Mutating a nanobody against a MerR family regulator

The target was a MerR family transcriptional regulator from Dehalococcoides mccartyi, possibly just one domain of the protein. The site was a largely helical surface with adjoining loops and strands, mixing nonpolar and charged side chains.

Target sequence: MSSEKTGEQEKTRGPNNFTMAIAVKLTGVDPYRIRKYEEGGLLTPERTEGHQRLFSEKDIEIIKQAAKLEDEGINVEGIKAILAMRRGERK

Starting nanobody: QVQLVQSGGGLVQAGGSLRLSCAASVRISEFFAVGWYRQAPGKQRELVADIYSDGSTNYADSGKGRFTISRDNAKNTVYLQMNRLKPEDTAVYYCHAESEEDDDPIAWGQGTQVTVSS

Computed backbone of the complex, before any changes:
Amino acid sequence: MSSEKTGEQEKTRGPNNFTMAIAVKLTGVDPYRIRKYEEGGLLTPERTEGHQRLFSEKDIEIIKQAAKLEDEGINVEGIKAILAMRRGERK
Amino acid sequence: QVQLVQSGGGLVQAGGSLRLSCAASVRISEFFAVGWYRQAPGKQRELVADIYSDGSTNYADSGKGRFTISRDNAKNTVYLQMNRLKPEDTAVYYCHAESEEDDDPIAWGQGTQVTVSS
């Protein structure tokens, strides 16, 4: 297990360190869609030394929101813009 | 490099059944998820069914109750039993495998056509 580059607490031992398998269970979203969201820049999960994805609670929420918007017919670029506005990244 | 080889597609009348097979070049137990997606002309690729390493499954609503995914680890093969087929099930079906390791990329089978005539 690896630590975060920013010096935050170890995420690999707490409820905030979810594997892909757990993320699928928590969100109901299949791995193909989750990988598509990451590749589209909607989330950037942490990685272990073995390069496994570790999702935070924030990442889980992003996946749920992205899947809902995608189900409503919004493309990845539109989803990205909506999620960025929700995070307050536009000032 | 992981290879996934599919078989079992074809033409069937509405109400009929087909069984798709997907054989892996490595132990199927090495993947956290294996299953099927499908793509009809002019549509995006969509989930049909996944089976996970813990034995749990995820079915898309469109095939729920009609489709059953299973695996045979000894044969490194995943099966999709499709019953009560409808014309709307017509698509190319792709098997896939997912790994949690970065250096084990997602793998796709070559695709198999399923055509359901009315």

All structures and outcomes here were computed by structure prediction, and binding was never measured. Residues are numbered sequentially along each chain, not by an antibody scheme.

In the starting model, the binder's Phe32 in CDR1 lay against the target's Met20, Ala21, Val24 and Pro31. From CDR2, Tyr52 touched target Val24 and Asp54 paired with target Lys25. From CDR3, Glu98 paired with target Arg35, and Glu100 reached target Met20 and Ala21. The framework residues Tyr37, Leu47 and Trp108 covered the target's Asp30 and Tyr32.

Each round added mutations to the parent, the best design so far, and was judged against it. Mutated residues always belong to the binder.

Round 1 changed Phe32 to Tyr and Asp102 to Ser, and the variant ranked worse. It could not be placed reliably on the target. Asp102 in CDR3 had only grazed target Gly50, whereas Phe32 had met a nonpolar patch, where an added hydroxyl might lack a hydrogen-bonding partner.

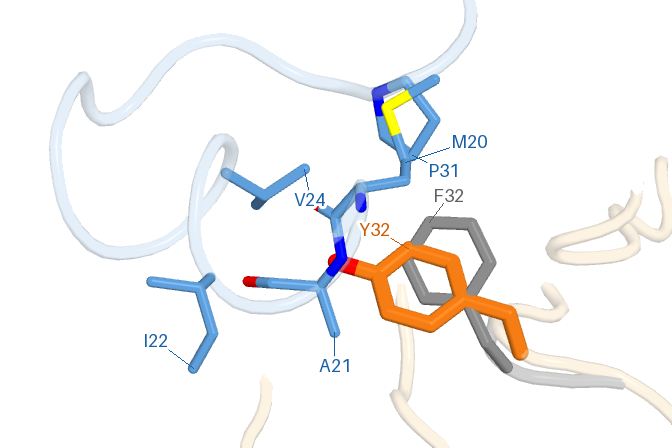
Phe32 to Tyr, overlaid on the parent's pose near target Met20, Ala21, Val24 and Pro31, with the old side chain gray, the new one orange and target residues blue. These views use one predicted model apiece and draw its polar contacts as dashes; some don't hold up in repeat predictions, and the text doesn't count them.

Round 2 combined Phe32 to Trp, Ser56 to Arg and Asn58 to Asp, and predicted binding was much weaker. No dependable pose emerged. In CDR2, Ser56 had made no lasting contact, and Asn58 had brushed target Gly28 and Asp30. A new negative charge near Asp30 or a bulkier ring at position 32 could have been responsible.

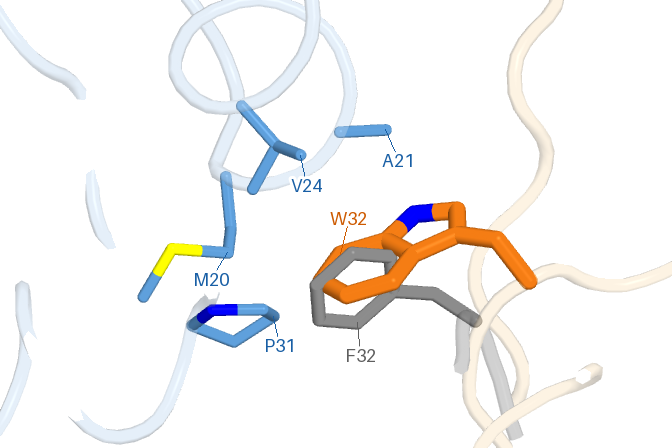
Phe32 to Trp beside target Met20, Ala21, Val24 and Pro31.

In round 3, Phe32 to Gln, Asp54 to Glu and Asp102 to Phe were predicted to be very damaging. The binding mode became uncertain. Glutamine put a polar amide where a ring had packed, and glutamate lengthened the acid that had paired with target Lys25, but their effects could not be separated.

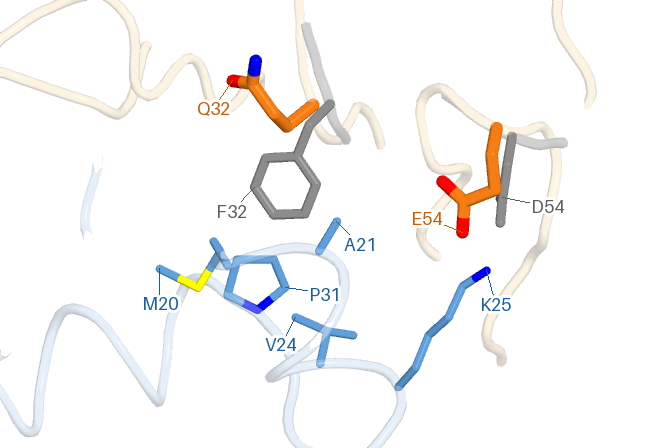
Phe32 to Gln and Asp54 to Glu, overlaid on the parent's pose near target Met20, Val24, Lys25 and Pro31.

Round 4 made one mutation, Tyr52 to Phe, which was computed to be unfavorable. The model no longer settled on a pose. Only a hydroxyl had been removed, suggesting that it mattered, although the tyrosine's packing against target Val24 did not reveal why.

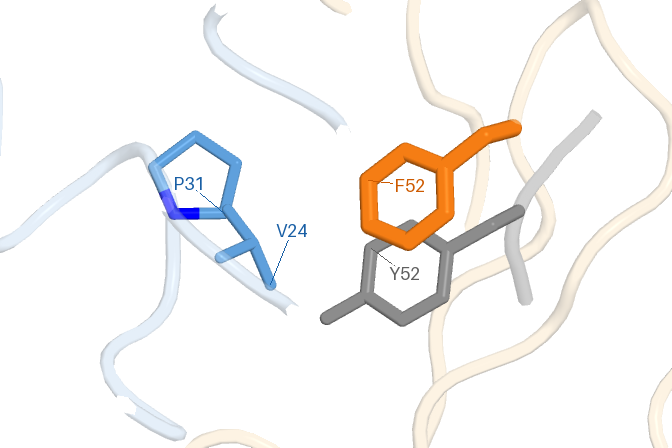
Tyr52 to Phe near target Val24 and Pro31.

Round 5 paired Asp102 to Arg with Ile106 to Val, and predicted binding was stronger. Arg102 made no persistent contact, giving up the aspartate's faint touch on target Gly50. Val106 in CDR3 packed against target Arg35, which the isoleucine had not steadily reached. The smaller side chain may have fitted better beside the arginine, or removing an acid from this very acidic loop may have helped. Both mutations entered the parent.

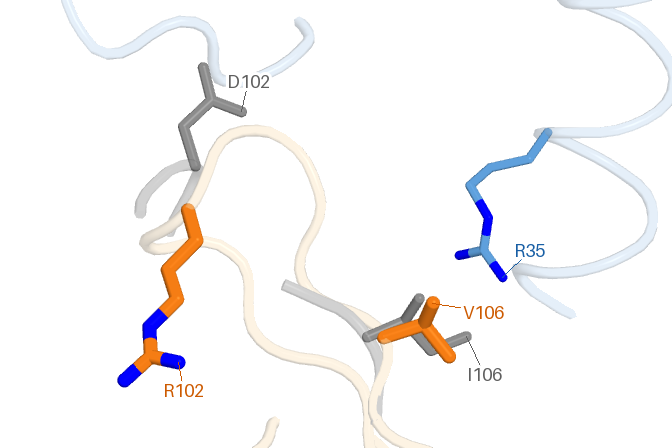
Asp102 to Arg and Ile106 to Val with target Arg35, the old binder overlaid on the new pose.

Glu98 to Phe, in round 6, was predicted to weaken binding. The glutamate had packed on target Pro31 and formed a salt bridge with target Arg35. The ring touched both, and the binder's His96 gained contact with target Tyr32, but the charge pair was gone. The extra packing apparently could not replace it.

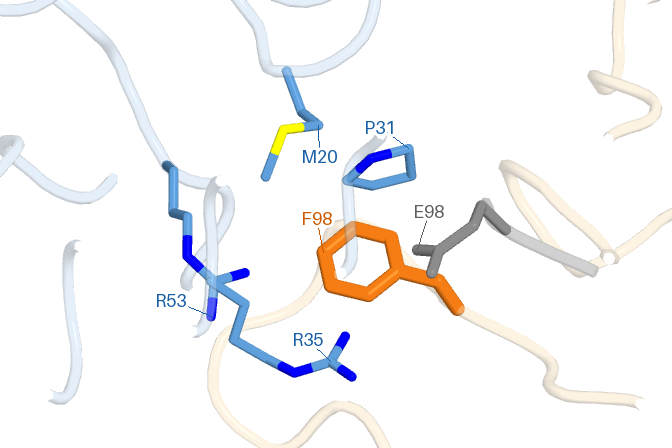
Glu98 to Phe among target Met20, Pro31, Arg35 and Arg53.

Round 7 introduced Asn58 to Trp and Arg102 to Phe, and the design ranked far worse. Its placement was unreliable. In this parent, Asn58 had hydrogen-bonded to the backbone of target Gly28, a bond that a bulky indole might struggle to reproduce. Arg102 had no stable contact to lose.

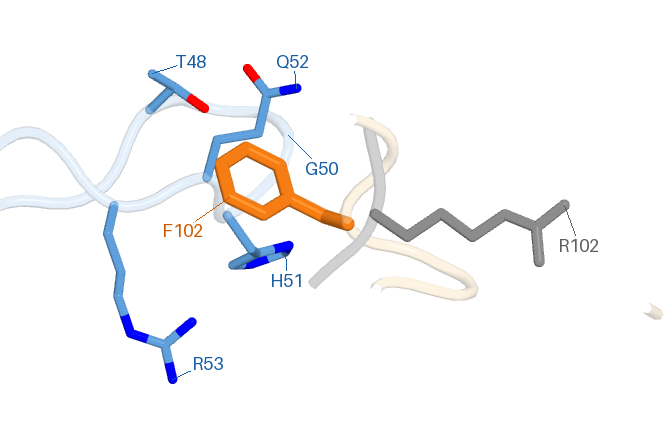
Arg102 to Phe, overlaid on the parent's pose near target Gly50, His51, Gln52 and Arg53.

In round 8, Asn58 to Lys, Glu100 to Asp and Arg102 to Gly were together predicted to be advantageous. Lys58 kept the bond to the backbone of target Gly28, and Gly102 lightly touched target Gly50 and His51. Asp100 retained the glutamate's contacts with target Thr19 and Gln52 and added hydrogen bonds to the backbone of target Met20 and Ala21. A short carboxylate is well suited to accepting bonds from backbone amides at the start of a helix, a plausible but unproven source of the gain. All three were carried forward.

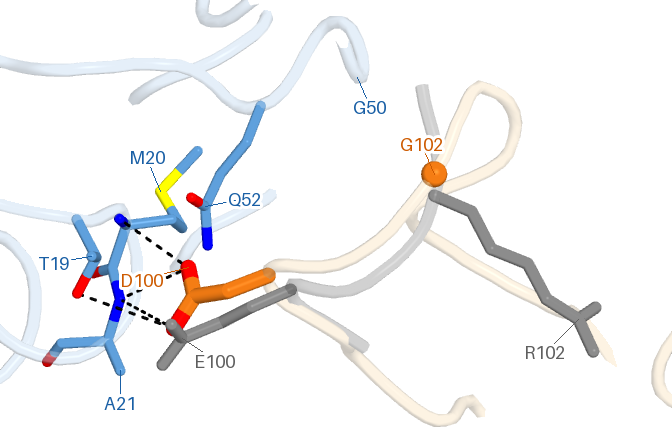
Glu100 to Asp and Arg102 to Gly near target Thr19, Met20, Ala21, Gly50 and Gln52.

Round 9 brought Phe32 to Tyr, Asp50 to Thr and Gly102 to Ser, which were computed to be highly unfavorable. The variant had no trustworthy pose. Asp50 in CDR2 had only skimmed target Pro31, and Gly102 was similarly peripheral. The disturbed nonpolar contact at position 32 was one possible cause.

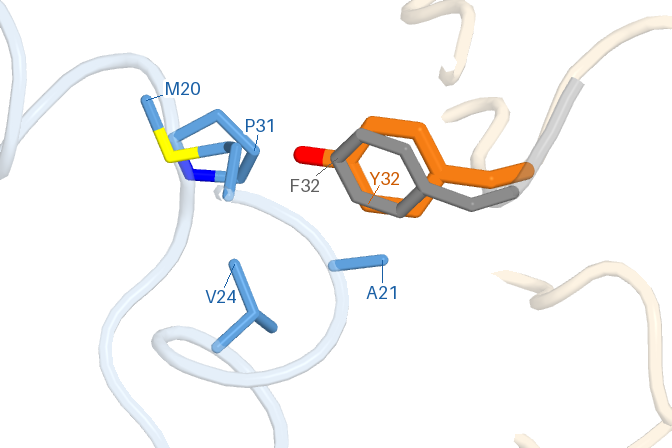
Phe32 to Tyr near target Met20, Ala21, Val24 and Pro31.

With Phe32 to Leu and Glu101 to Gly in round 10, predicted binding was weaker. Leucine still met target Met20, Ala21 and Pro31, position 101 in CDR3 stayed marginal, and Glu98 gained packing on target Arg35. However, the framework lost hydrogen bonds from Tyr37 to the backbone of target Tyr32 and from Gln44 to target Lys36, along with Arg45's packing on that tyrosine. A smaller side chain or a looser loop may have shifted the whole binder.

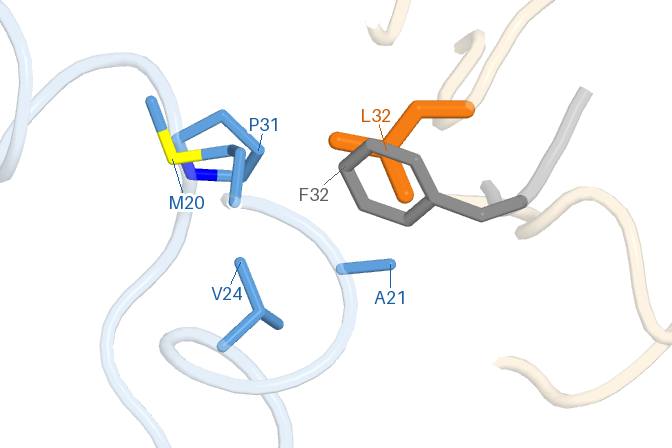
Phe32 to Leu against target Met20, Ala21, Val24 and Pro31.

Round 11 tested Phe32 to Tyr with Gly102 to Glu, and the pair ranked worse. The new tyrosine kept target Met20 and Ala21 but lost Pro31, perhaps because the hydroxyl displaced the ring. Glu102 grazed target Gln52 in place of Gly50 and His51.

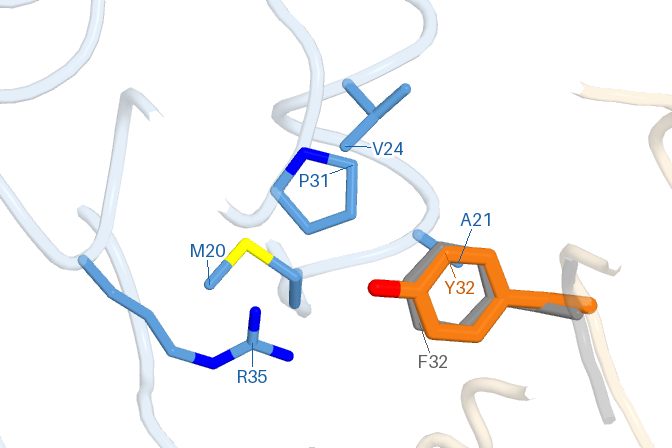
Phe32 to Tyr with target Met20, Ala21, Val24, Pro31 and Arg35.

Asp104 to Glu, the sole mutation of round 12, was predicted to strengthen binding. Neither residue at this CDR3 position held a steady contact with the target, so direct contacts did not explain the result. An effect on loop shape was possible. Glu104 joined the parent.

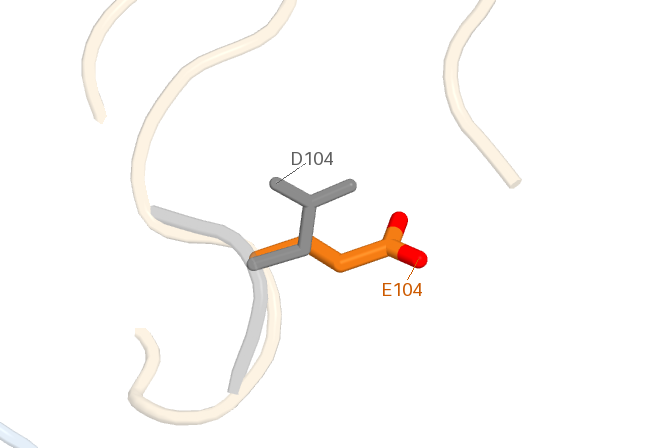
Asp104 to Glu, with no target residue close enough to be drawn.

Round 13 joined Phe32 to Tyr with Glu98 to Leu, and predicted binding was far weaker. No convincing pose was found. Leucine could not form the salt bridge with target Arg35, a loss that probably counted here as in round 6, though position 32 had also changed.

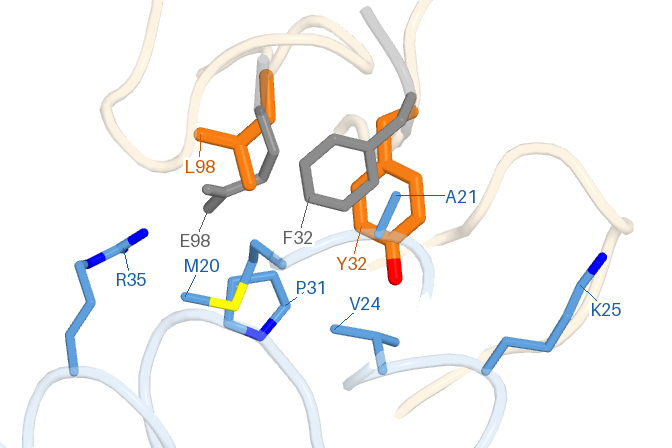
Phe32 to Tyr and Glu98 to Leu near target Met20, Ala21, Pro31 and Arg35.

In round 14, Tyr52 to Val was predicted to be damaging. Valine did not maintain the contact with target Val24. The binder's Phe32 picked up that contact, and Asp100 gained a hydrogen bond to target Thr19. But Tyr37 lost its bond to the backbone of target Tyr32, and a backbone-to-backbone bond that the parent now had between Gly102 and target Gly50 disappeared. Together with round 4, this suggested that both the tyrosine's reach and its hydroxyl helped to seat the binder.

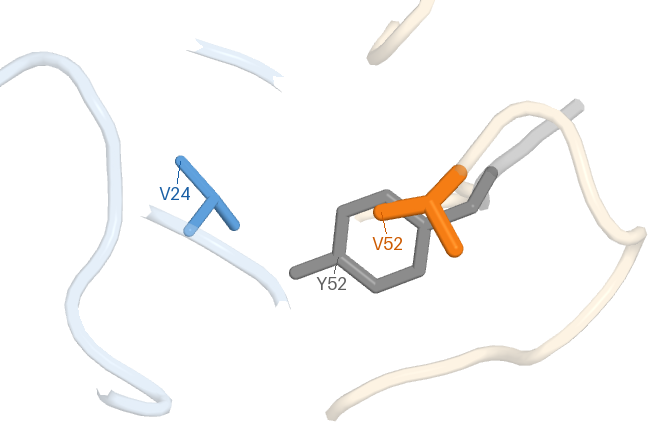
Tyr52 to Val near target Val24.

Round 15 changed Phe32 to Ile, Asp50 to Pro and Asp100 to Ser, and the result ranked much worse. The model could not position it with confidence. The mutations removed the ring from the nonpolar patch and the carboxylate from beside target Met20 and Ala21, while proline may have distorted the binder's backbone.

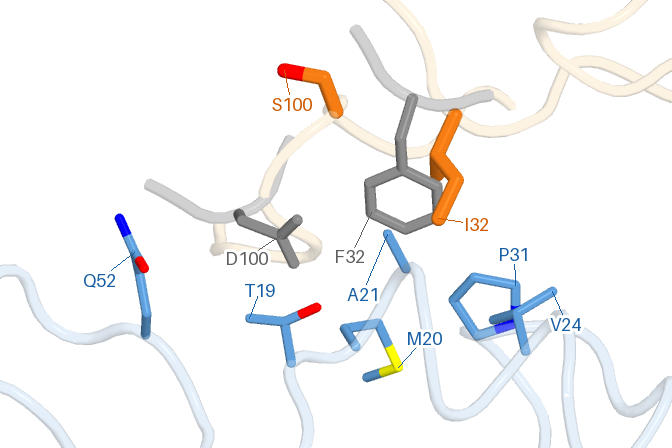
Phe32 to Ile and Asp100 to Ser near target Thr19, Met20, Ala21, Pro31 and Gln52.

Tyr52 to Phe, Lys58 to Trp and Gly102 to Tyr made up round 16 and were computed to be strongly unfavorable. The pose was unresolved. Phe52 had already ranked worse alone, and the other two large rings may have disrupted the bonds to the backbone of target Gly28 and Gly50.

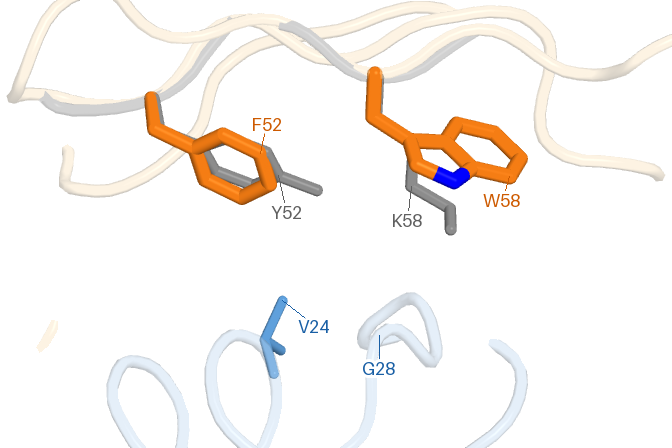
Tyr52 to Phe and Lys58 to Trp, overlaid on the parent's pose near target Val24 and Gly28.

Round 17 combined Asp54 to Glu, Glu98 to Leu and Asp103 to Thr, which were predicted to weaken binding greatly. No reliable complex was obtained. Asp103 in CDR3 had only brushed target Gly50 and His51, so likelier causes were the altered partner for target Lys25 and the missing one for target Arg35.

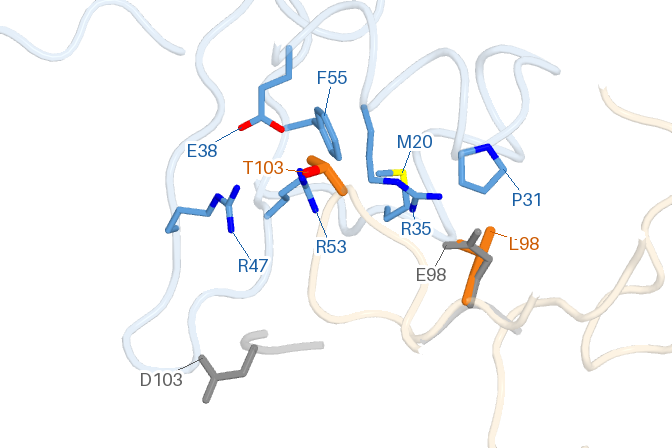
Glu98 to Leu and Asp103 to Thr, overlaid on the parent's pose near target Pro31, Arg35, Arg47 and Arg53.

Round 18 tested Asp100 to Ser alone, and it was predicted to be severely damaging. The aspartate had packed on target Thr19 and Gln52 and hydrogen-bonded to Met20, Ala21 and Gln52, whereas serine held no steady contact. The bonds from the binder's Tyr37, Gln44 and Gly102 to target Tyr32, Lys36 and Gly50, respectively, vanished too. The carboxylate therefore seemed to anchor much more than its own surroundings.

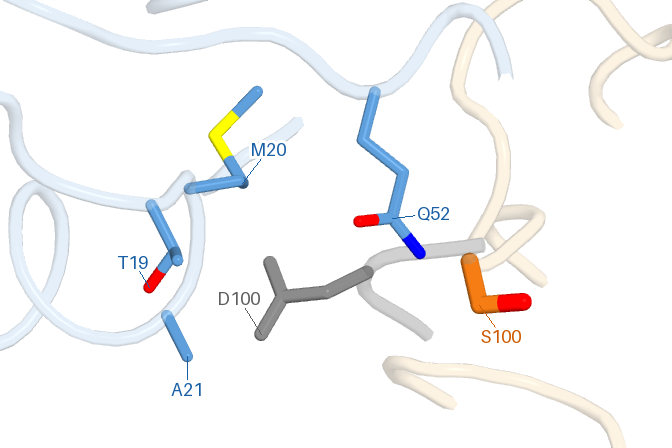
Asp100 to Ser near target Thr19, Met20, Ala21 and Gln52.

The best design overall came from round 12. Relative to the start, it carried Asn58 to Lys, Glu100 to Asp, Asp102 to Gly, Asp104 to Glu and Ile106 to Val. It ranked far better than the starting nanobody, and its predicted interface was moderately confident.

Final nanobody: QVQLVQSGGGLVQAGGSLRLSCAASVRISEFFAVGWYRQAPGKQRELVADIYSDGSTKYADSGKGRFTISRDNAKNTVYLQMNRLKPEDTAVYYCHAESDEGDEPVAWGQGTQVTVSS

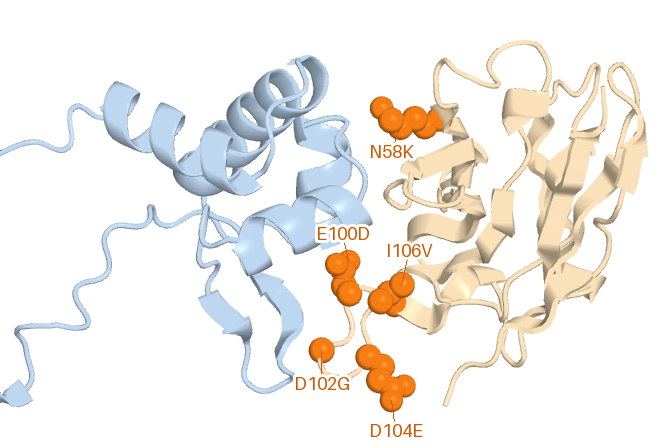
The final complex, with the target pale blue, the binder pale orange and side chains that differ from the start as orange spheres.

For this target, the predictions favored an acid at binder position 100 facing the backbone of target Met20 and Ala21, aspartate in the best design. They also favored Glu98 paired with target Arg35, and Tyr52 against target Val24. Single mutations supported all three positions, as well as the unexplained preference for Glu104.

Less direct evidence favored Phe32 on the nonpolar patch: every variant replacing it ranked worse, but each carried other mutations. The best model also had Asp54 opposite target Lys25, a hydrogen-bond donor at position 58 for target Gly28, a compact Gly102 beside target Gly50, and Val106 against target Arg35. Its framework residues Tyr37, Gln44, Arg45, Leu47 and Trp108 covered target Asp30, Tyr32 and Lys36. The predictions argued against removing the acids at positions 98 and 100, trimming Tyr52 and, more tentatively, putting bulky aromatic rings at positions 58 and 102.